Researcher: The target is a NUDIX family protein from Iridoviridae, possibly a single domain of it, and the binder is a 63-residue minibinder.

Target sequence: MALCKCCTFYTWNYIKSNEWVGFSEERRMKAGGIILHNGKILIVQTREKKWGFPKGGIETSENVIKCAEREVLEETSLSLSFEDSNKIRISDVTFYVKYLNEDPPDLNLGMIKNPGNDCTGIGWIRLGCLKKMVEKSNSHSDPVLNRSIRMFMKKYAYFF

Starting binder: MEEELRKAIKILLELHEKDPDKKFSRTLTGYDEEGNEVIYDIEVYRPGFITMVHIDIIVKKKQ

Structure prediction before any mutation:
């Protein structure tokens, strides 16, 4: 299989204390974003583990759209509105789908300066490259994809 | 500091594109908004299918 020449992933390690204790909010509904630009889709890594779409648990004082907008901002630094966006439900997560009209920043260093954020990586990936990564799931040298993104590729990717 | 970091990453990516089997790295030093020295250890490499840019960020608190 030929190497990918069009996608680059960024990861970082803030070498000063783990500020996040790792409490998981059990069985909360979640919301997030599936963000596309120029044939690529935005994915993030949390806590140096699996890669997936930006998402998180819905807080008591916010609705599902506000949660998705907040989580995307926190994990990608993109300030987006999902009020007019279509949505897809995958398991316990509602994902809003957004196509960006303007070029996003090539590198988003704002996330690196936010030590309270548990995001540790970001990348734009072409759907064809993402398909190859899903098909090569037995490779341990590549980023590991989470369940939501694998289900997206199986059920929804052909619509995009 | 962000501009210097972007320039360094661009250079490393250009070098890596010409020799994708090698790992390229560079260290930058700067200061955060509180005046702490911050060290950025930047590495561009390809562990498998995808090219990776990894950045270790080391904050040296003032004494």
């Amino acid at each position: 299989m030929a190497l990918c020449k069009c996608c680059t992933f960024y990861t970082w390690n803030y070498i000063k204390s783990n500020e996040w204790v790792g409490f998981s909010e059990e069985r909360r509904m979640k919301a997030g974003g599936i963000i596309l630009h120029n044939g690529k889709i935005l994915i993030v890594q949390t806590r140096e583990k699996k890669w997936g779409f930006p998402k998180g648990g819905i807080e008591t004082s916010e609705n599902v759209i506000k949660c998705a907008e907040r989580e995307v901002l926190e994990e990608t630094s993109l300030s987006l509105s999902f009020e007019d966006s279509n949505k897809i439900r995958i398991s316990d997560v509602t994902f809003y789908v957004k196509y960006l009209n303007e070029d996003p920043p090539d590198l988003n260093l704002g996330m690196i300066k936010n030590p309270g954020n548990d995001c540790t990586g970001i990348g734009w990936i072409r759907l064809g490259c993402l398909k190859k990564m899903v098909e090569k799931s037995n490779s341990h040298s590549d980023p590991v994809l989470n369940r939501s993104i694998r289900m997206f590729m199986k059920k929804y990717a052909y619509f995009f | 500091m962000e501009e210097e970091l972007r320039k360094a990453i661009k250079i490393l990516l250009e070098l890596h594109e010409k020799d994708p089997d090698k790992k390229f790295s560079r260290t930058l030093t700067g200061y955060d908004e509180e005046g702490n020295e911050v060290i950025y250890d930047i590495e561009v490499y390809r562990p498998g299918f995808i090219t990776m840019v990894h950045i270790d960020i080391i904050v040296k608190k003032k004494q």

Where do they meet?

Modeller: The binder's third strand pairs with the target's strand around F9 to N13. Binder F49, in the preceding loop, sits between the target's N-terminus and the helix bearing C129, K132 and M133, while the binder's first helix rests on target L109. All these structures are computed, and the binding outcomes are predictions drawn from them, not measurements. Each mutant is compared with the reference, the best design so far.

Researcher: What does R46N do in the binder's second strand?

Modeller: It is predicted to be tolerated, with no gain, so the reference stays. Arginine lies against target L3 and hydrogen-bonds to the backbone of C4, whereas asparagine only grazes L3. Those arginine contacts appear dispensable in this design.

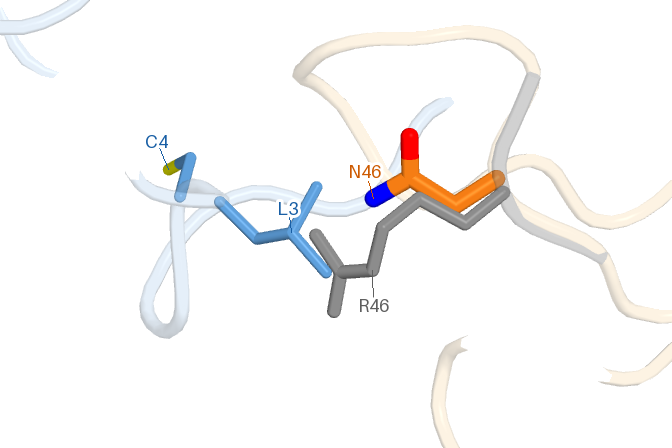
R46N beside target L3 and C4, with the old side chain gray, the new one orange and target residues blue. The close-ups each come from a single predicted structure, whose polar contacts are dashed; the text goes by what most predictions agree on, which may be fewer bonds.

Researcher: And R46Y at the same position?

Modeller: Predicted affinity is lower. Tyrosine keeps the contact with target L3 but lacks the C4 bond. Despite some new contacts elsewhere, binder P47 loses its bond to target S141, and binder F49 its packing against A2 and C4. Since asparagine also lacks the C4 bond, disturbance from the bulky ring is the likelier cause.

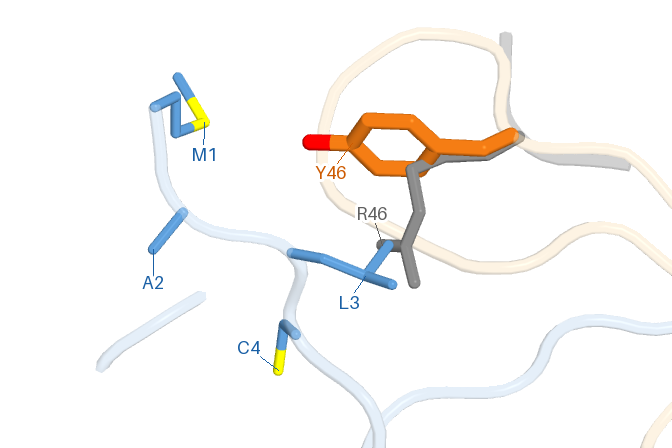
R46Y with target residues M1 through C4.

Researcher: What about E2M in the first helix?

Modeller: Predicted affinity is essentially unchanged, and glutamate stays. Methionine keeps the contact with target L109 and also reaches K113, but this extra nonpolar reach brings no evident benefit.

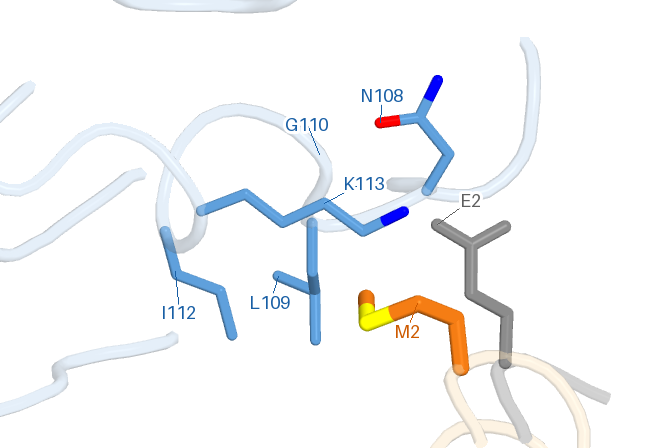
E2M near target L109, I112 and K113.

Researcher: How does L5I+F49N fare?

Modeller: It is predicted to be severely damaging, and no reliable bound arrangement emerges. In the reference, binder L5 touches target L109, and the F49 ring nestles among target residues including L3, C129 and M133. A small polar amide plausibly suits that largely nonpolar pocket poorly, though this mutant cannot separate the substitutions.

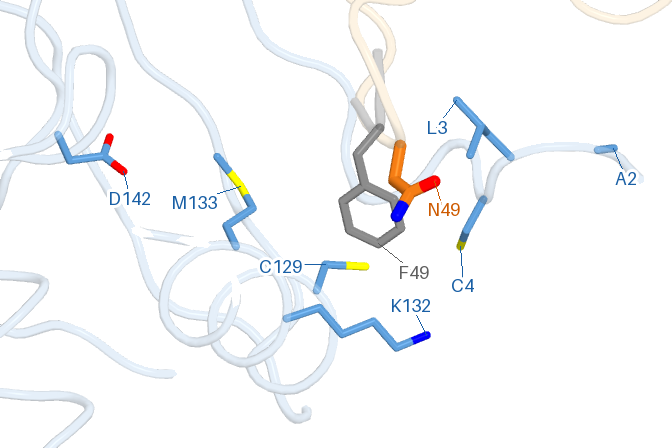
F49N among target L3, C4, C129, K132 and M133.

Researcher: And E2Q+I55S?

Modeller: The pair is predicted to be tolerated, without displacing the reference. Glutamine leaves target L109 and just brushes N108. In the third strand, serine retains isoleucine's backbone hydrogen bonds to target T11 and N13, suggesting that position 55 works mainly through its backbone.

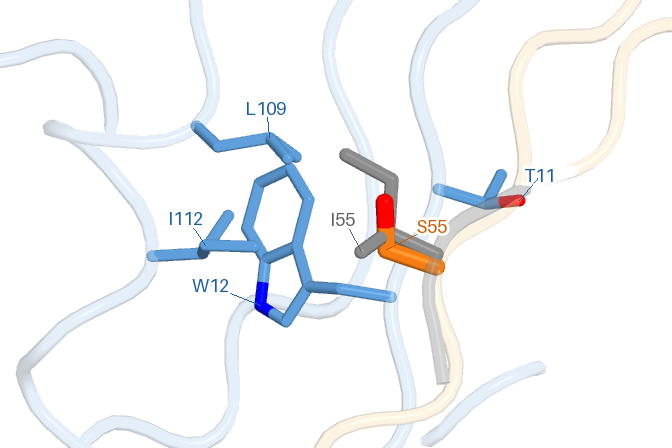
I55S with target T11, W12, L109 and I112.

Researcher: What happens with F49A alone?

Modeller: It is predicted to weaken binding, and the binder's placement becomes uncertain. A methyl group cannot span the space from target L3 to C129 and M133 as the ring does, so phenylalanine probably serves as an anchor.

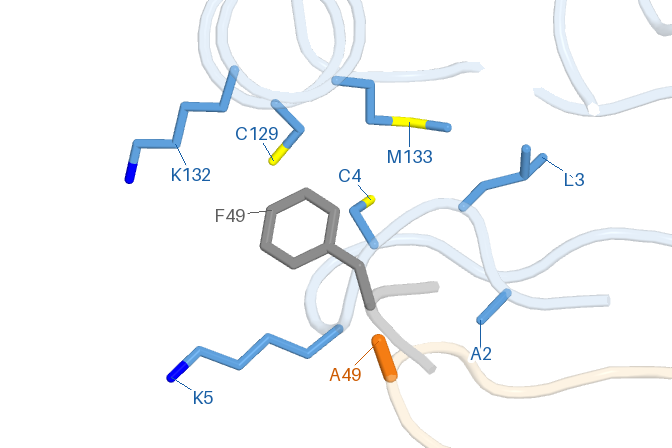
F49A amid target L3, C129, K132 and M133.

Researcher: What about I55P in the third strand?

Modeller: Predicted affinity is far lower, with no dependable model of the complex. Proline lacks the amide hydrogen needed for full pairing with target T11 and N13, and it distorts strands. That would explain why serine is accepted here and proline is not.

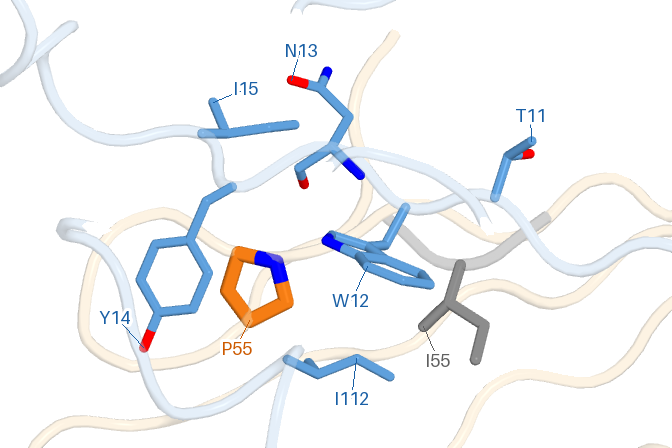
I55P overlaid on the earlier design's pose, beside target T11 through I15.

Researcher: How about F49W+V53Q?

Modeller: Together they are predicted to weaken binding greatly, leaving no trustworthy placement. Tryptophan may be too large for phenylalanine's pocket. Glutamine replaces a strand-favoring valine that rests on target Y10 and pairs with F9 and T11. Either or both could be responsible.

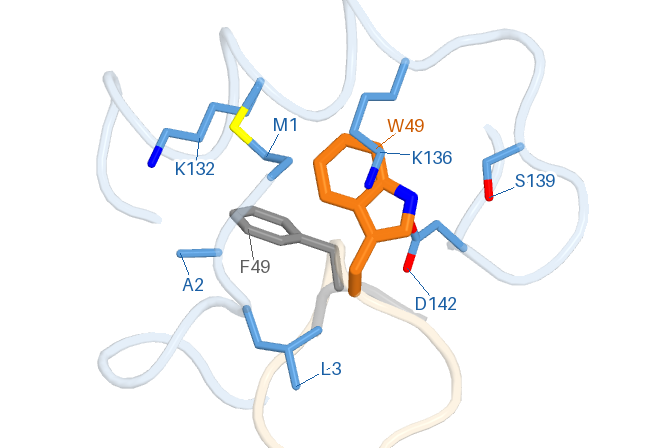
F49W overlaid on the earlier design's pose, near target L3, K132 and D142.

Researcher: What does R26M+P47S do?

Modeller: It is predicted to be advantageous and becomes the reference. Position 26, in the first strand, has no lasting target contact with either side chain. At 47, proline's backbone bond to target S141 gives way to serine's faint contact with D142 and P143. Binder R46 now bonds to the backbone of target M1 and binder P20 meets L3, while binder F49 and I50 shed some packing. Serine may let the neighboring loop resettle, but neither substitution is isolated.

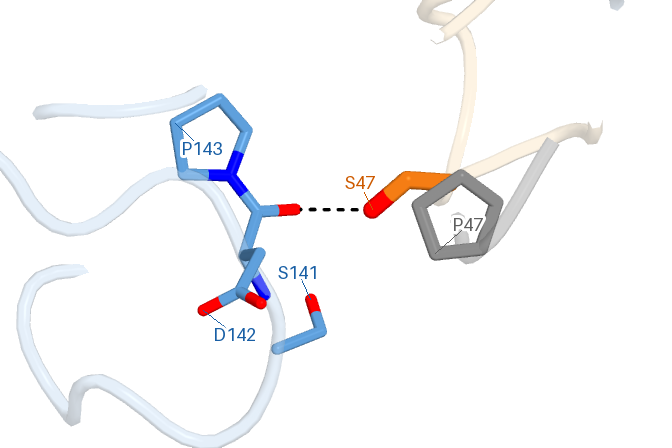
P47S beside target S141, D142 and P143.

Researcher: And D56T+I58E, both in the third strand?

Modeller: Predicted affinity is higher, so both carry forward. Threonine keeps aspartate's contact with target I15 and adds a hydrogen bond to N13, as does binder H54. Glutamate lies against I15, just as isoleucine does. Threonine's preference for strands and the added bonds may help, though the gain belongs to the pair.

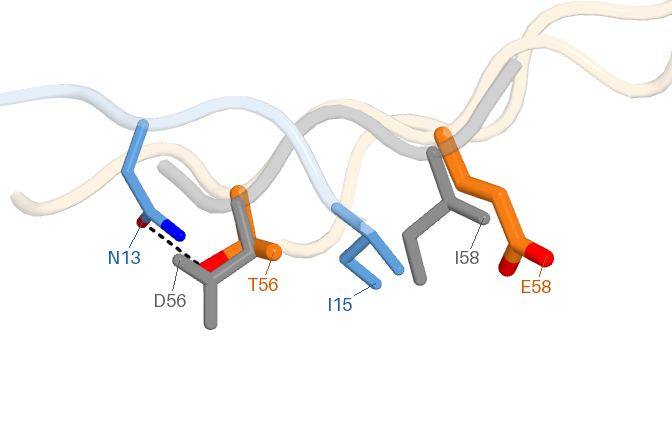
D56T and I58E with target N13 and I15.

Researcher: What comes of R46K+K61L?

Modeller: This mutant is predicted to be strongly damaging. Lysine at 46 still touches target L3 but loses arginine's bond to the M1 backbone, and binder F49 loses target K132. Loop position 61 has no persistent target contact before or after. That points tentatively to position 46, where lysine lacks arginine's broad hydrogen-bonding group.

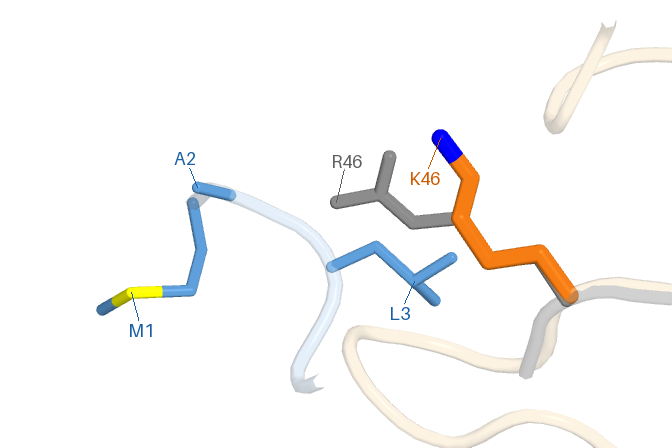
R46K next to target M1, A2 and L3.

Researcher: How does P20L+V53T compare?

Modeller: Its predicted affinity is much lower, and its bound position is unresolved. Binder P20 touches target L3 and may stiffen its own loop. Threonine keeps valine's shape but would put a hydroxyl near the ring of target Y10. The loss cannot be assigned to either alone.

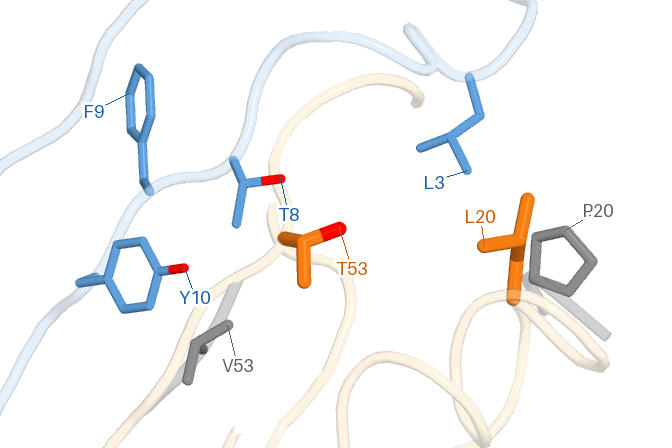
V53T and P20L overlaid on the earlier design's pose, with target L3, T8, F9 and Y10.

Researcher: What about I57Q, further along the third strand?

Modeller: It is predicted to weaken binding. Isoleucine pairs with the backbone of target N13 and I15 and lies against Y14 and I112. Glutamine only skims I15, I112 and K113, so this end of the strand seems to loosen.

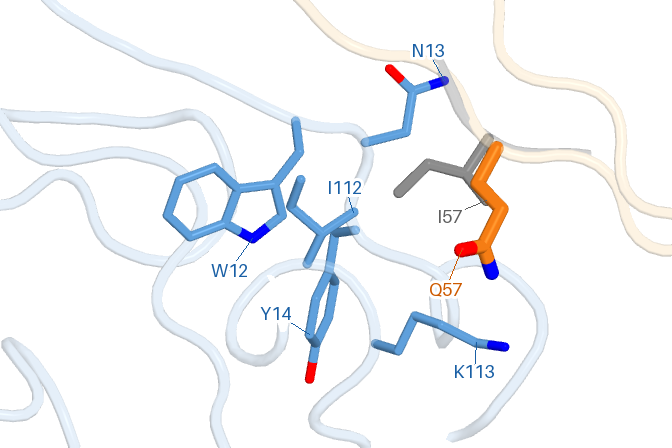
I57Q near target N13, Y14, I112 and K113.

Researcher: And R46K+E58S?

Modeller: Predicted affinity is sharply lower. Lysine again loses the bond to target M1, and serine scarcely reaches glutamate's partner, target I15. R46K is common to both of these damaging lysine mutants, which raises suspicion, but it never appears alone, and asparagine is tolerated there in the starting design.

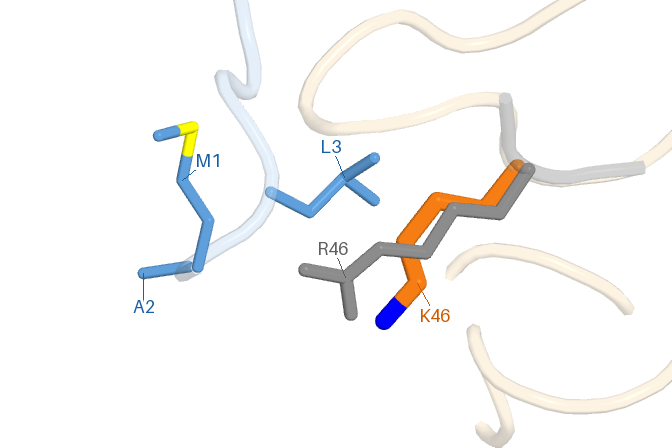
R46K with target M1 through L3.

Researcher: What does I57R do?

Modeller: It is predicted to strengthen binding and joins the reference. Arginine keeps target I112 and a backbone bond to N13, gives up Y14 and I15, and gains K113. Its long aliphatic stem may pack where glutamine's cannot. However, binder H54 and T56 lose their bonds to target N13, and T56 leaves I15, so the contacts explain the gain only partly.

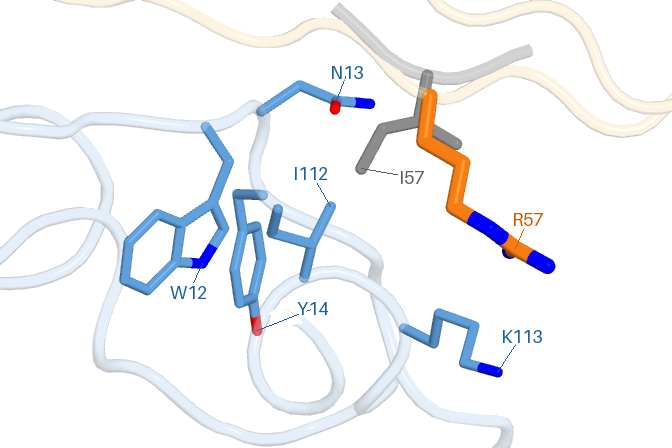
I57R among target N13, Y14, I112 and K113.

Researcher: How about T51R+R57K?

Modeller: The combination is predicted to be highly damaging. At the start of the third strand, arginine preserves the pairing with target C7 and F9 but trades threonine's packing on T8 for a hydrogen bond. Lysine at 57 lies on target Y14 instead of I112 and K113. Binder I50 also loses target C7, and H54 its bond to the T11 backbone. Altered packing at either end could be to blame.

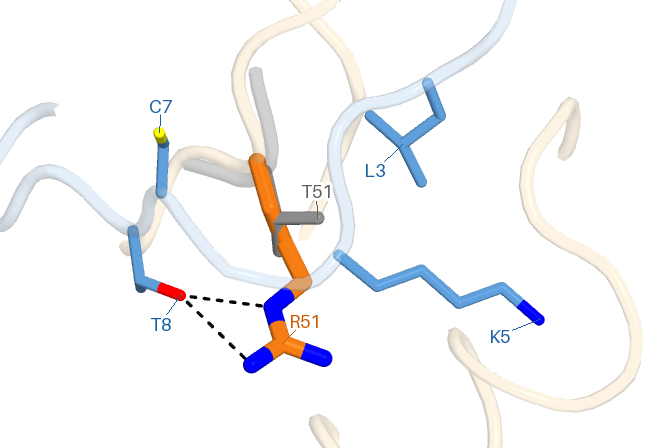
T51R beside target L3, K5, C7 and T8.

Researcher: And E2D+V53P?

Modeller: They are predicted to weaken binding drastically, with no credible complex. Aspartate shortens a side chain that touches target L109, but position 2 accepts other substitutions. Proline is the likelier cause, since it would interrupt valine's backbone pairing with target F9 and T11.

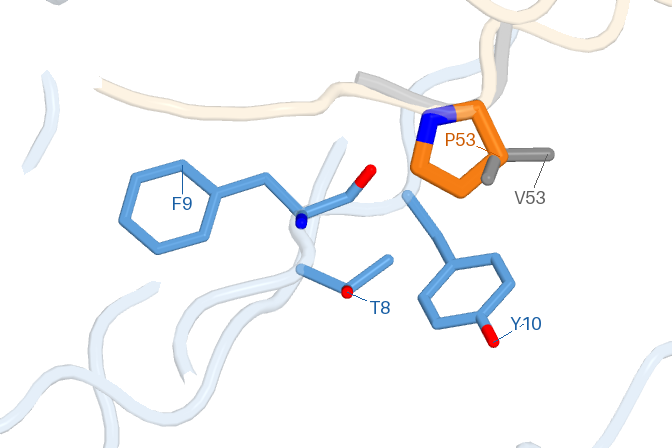
V53P overlaid on the earlier design's pose, beside target T8, F9 and Y10.

Researcher: What happens with H54S, midway along the third strand?

Modeller: Predicted affinity is far lower. Histidine hydrogen-bonds to both the side chain and backbone of target T11 and rests against T11 and W12. Serine makes only glancing contact with T11 and N13. It seems too short to replace a ring that both packs and bonds, and new contacts elsewhere do not compensate.

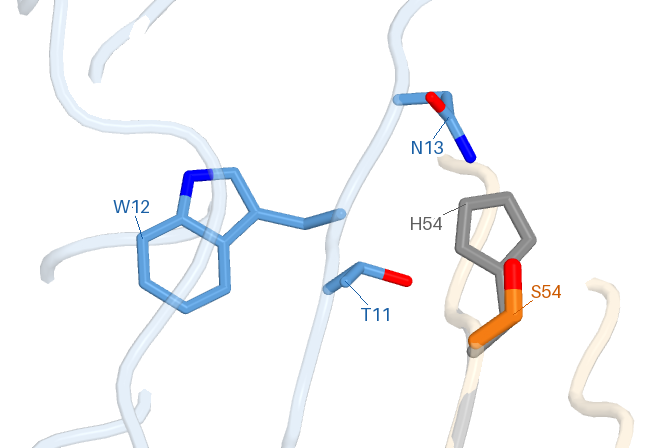
H54S with target T11, W12 and N13.

Researcher: Which design is best overall?

Modeller: The one carrying R26M+P47S+D56T+I57R+I58E. Its predicted affinity is far higher than the starting binder's, and its interface is modelled with confidence.

Final binder: MEEELRKAIKILLELHEKDPDKKFSMTLTGYDEEGNEVIYDIEVYRSGFITMVHITREVKKKQ

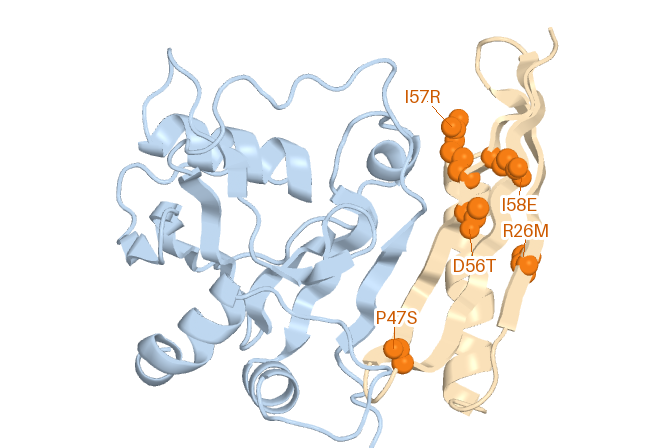
The whole final complex, with the target pale blue, the binder pale orange and side chains that differ from the start as orange spheres.

Researcher: So what does this target want from a binder?

Modeller: The predictions favor an unbroken binder strand whose positions 51, 53 and 55 pair with the target backbone from C7 to N13. Single substitutions support phenylalanine at 49 for the largely nonpolar pocket, histidine at 54 against target T11 and W12, and arginine at 57, ahead of isoleucine and then glutamine, beside target I112 and K113.

With less certainty, because the evidence comes from pairs, they favor an arginine at 46 that reaches the target's N-terminal backbone, serine at 47, and beta-branched residues at 51, 53 and 56. Binder position 2 is permissive, and 55 accepts a small polar side chain. The predictions argue against proline in the pairing strand, small replacements for F49 or H54, and tyrosine or probably lysine at 46.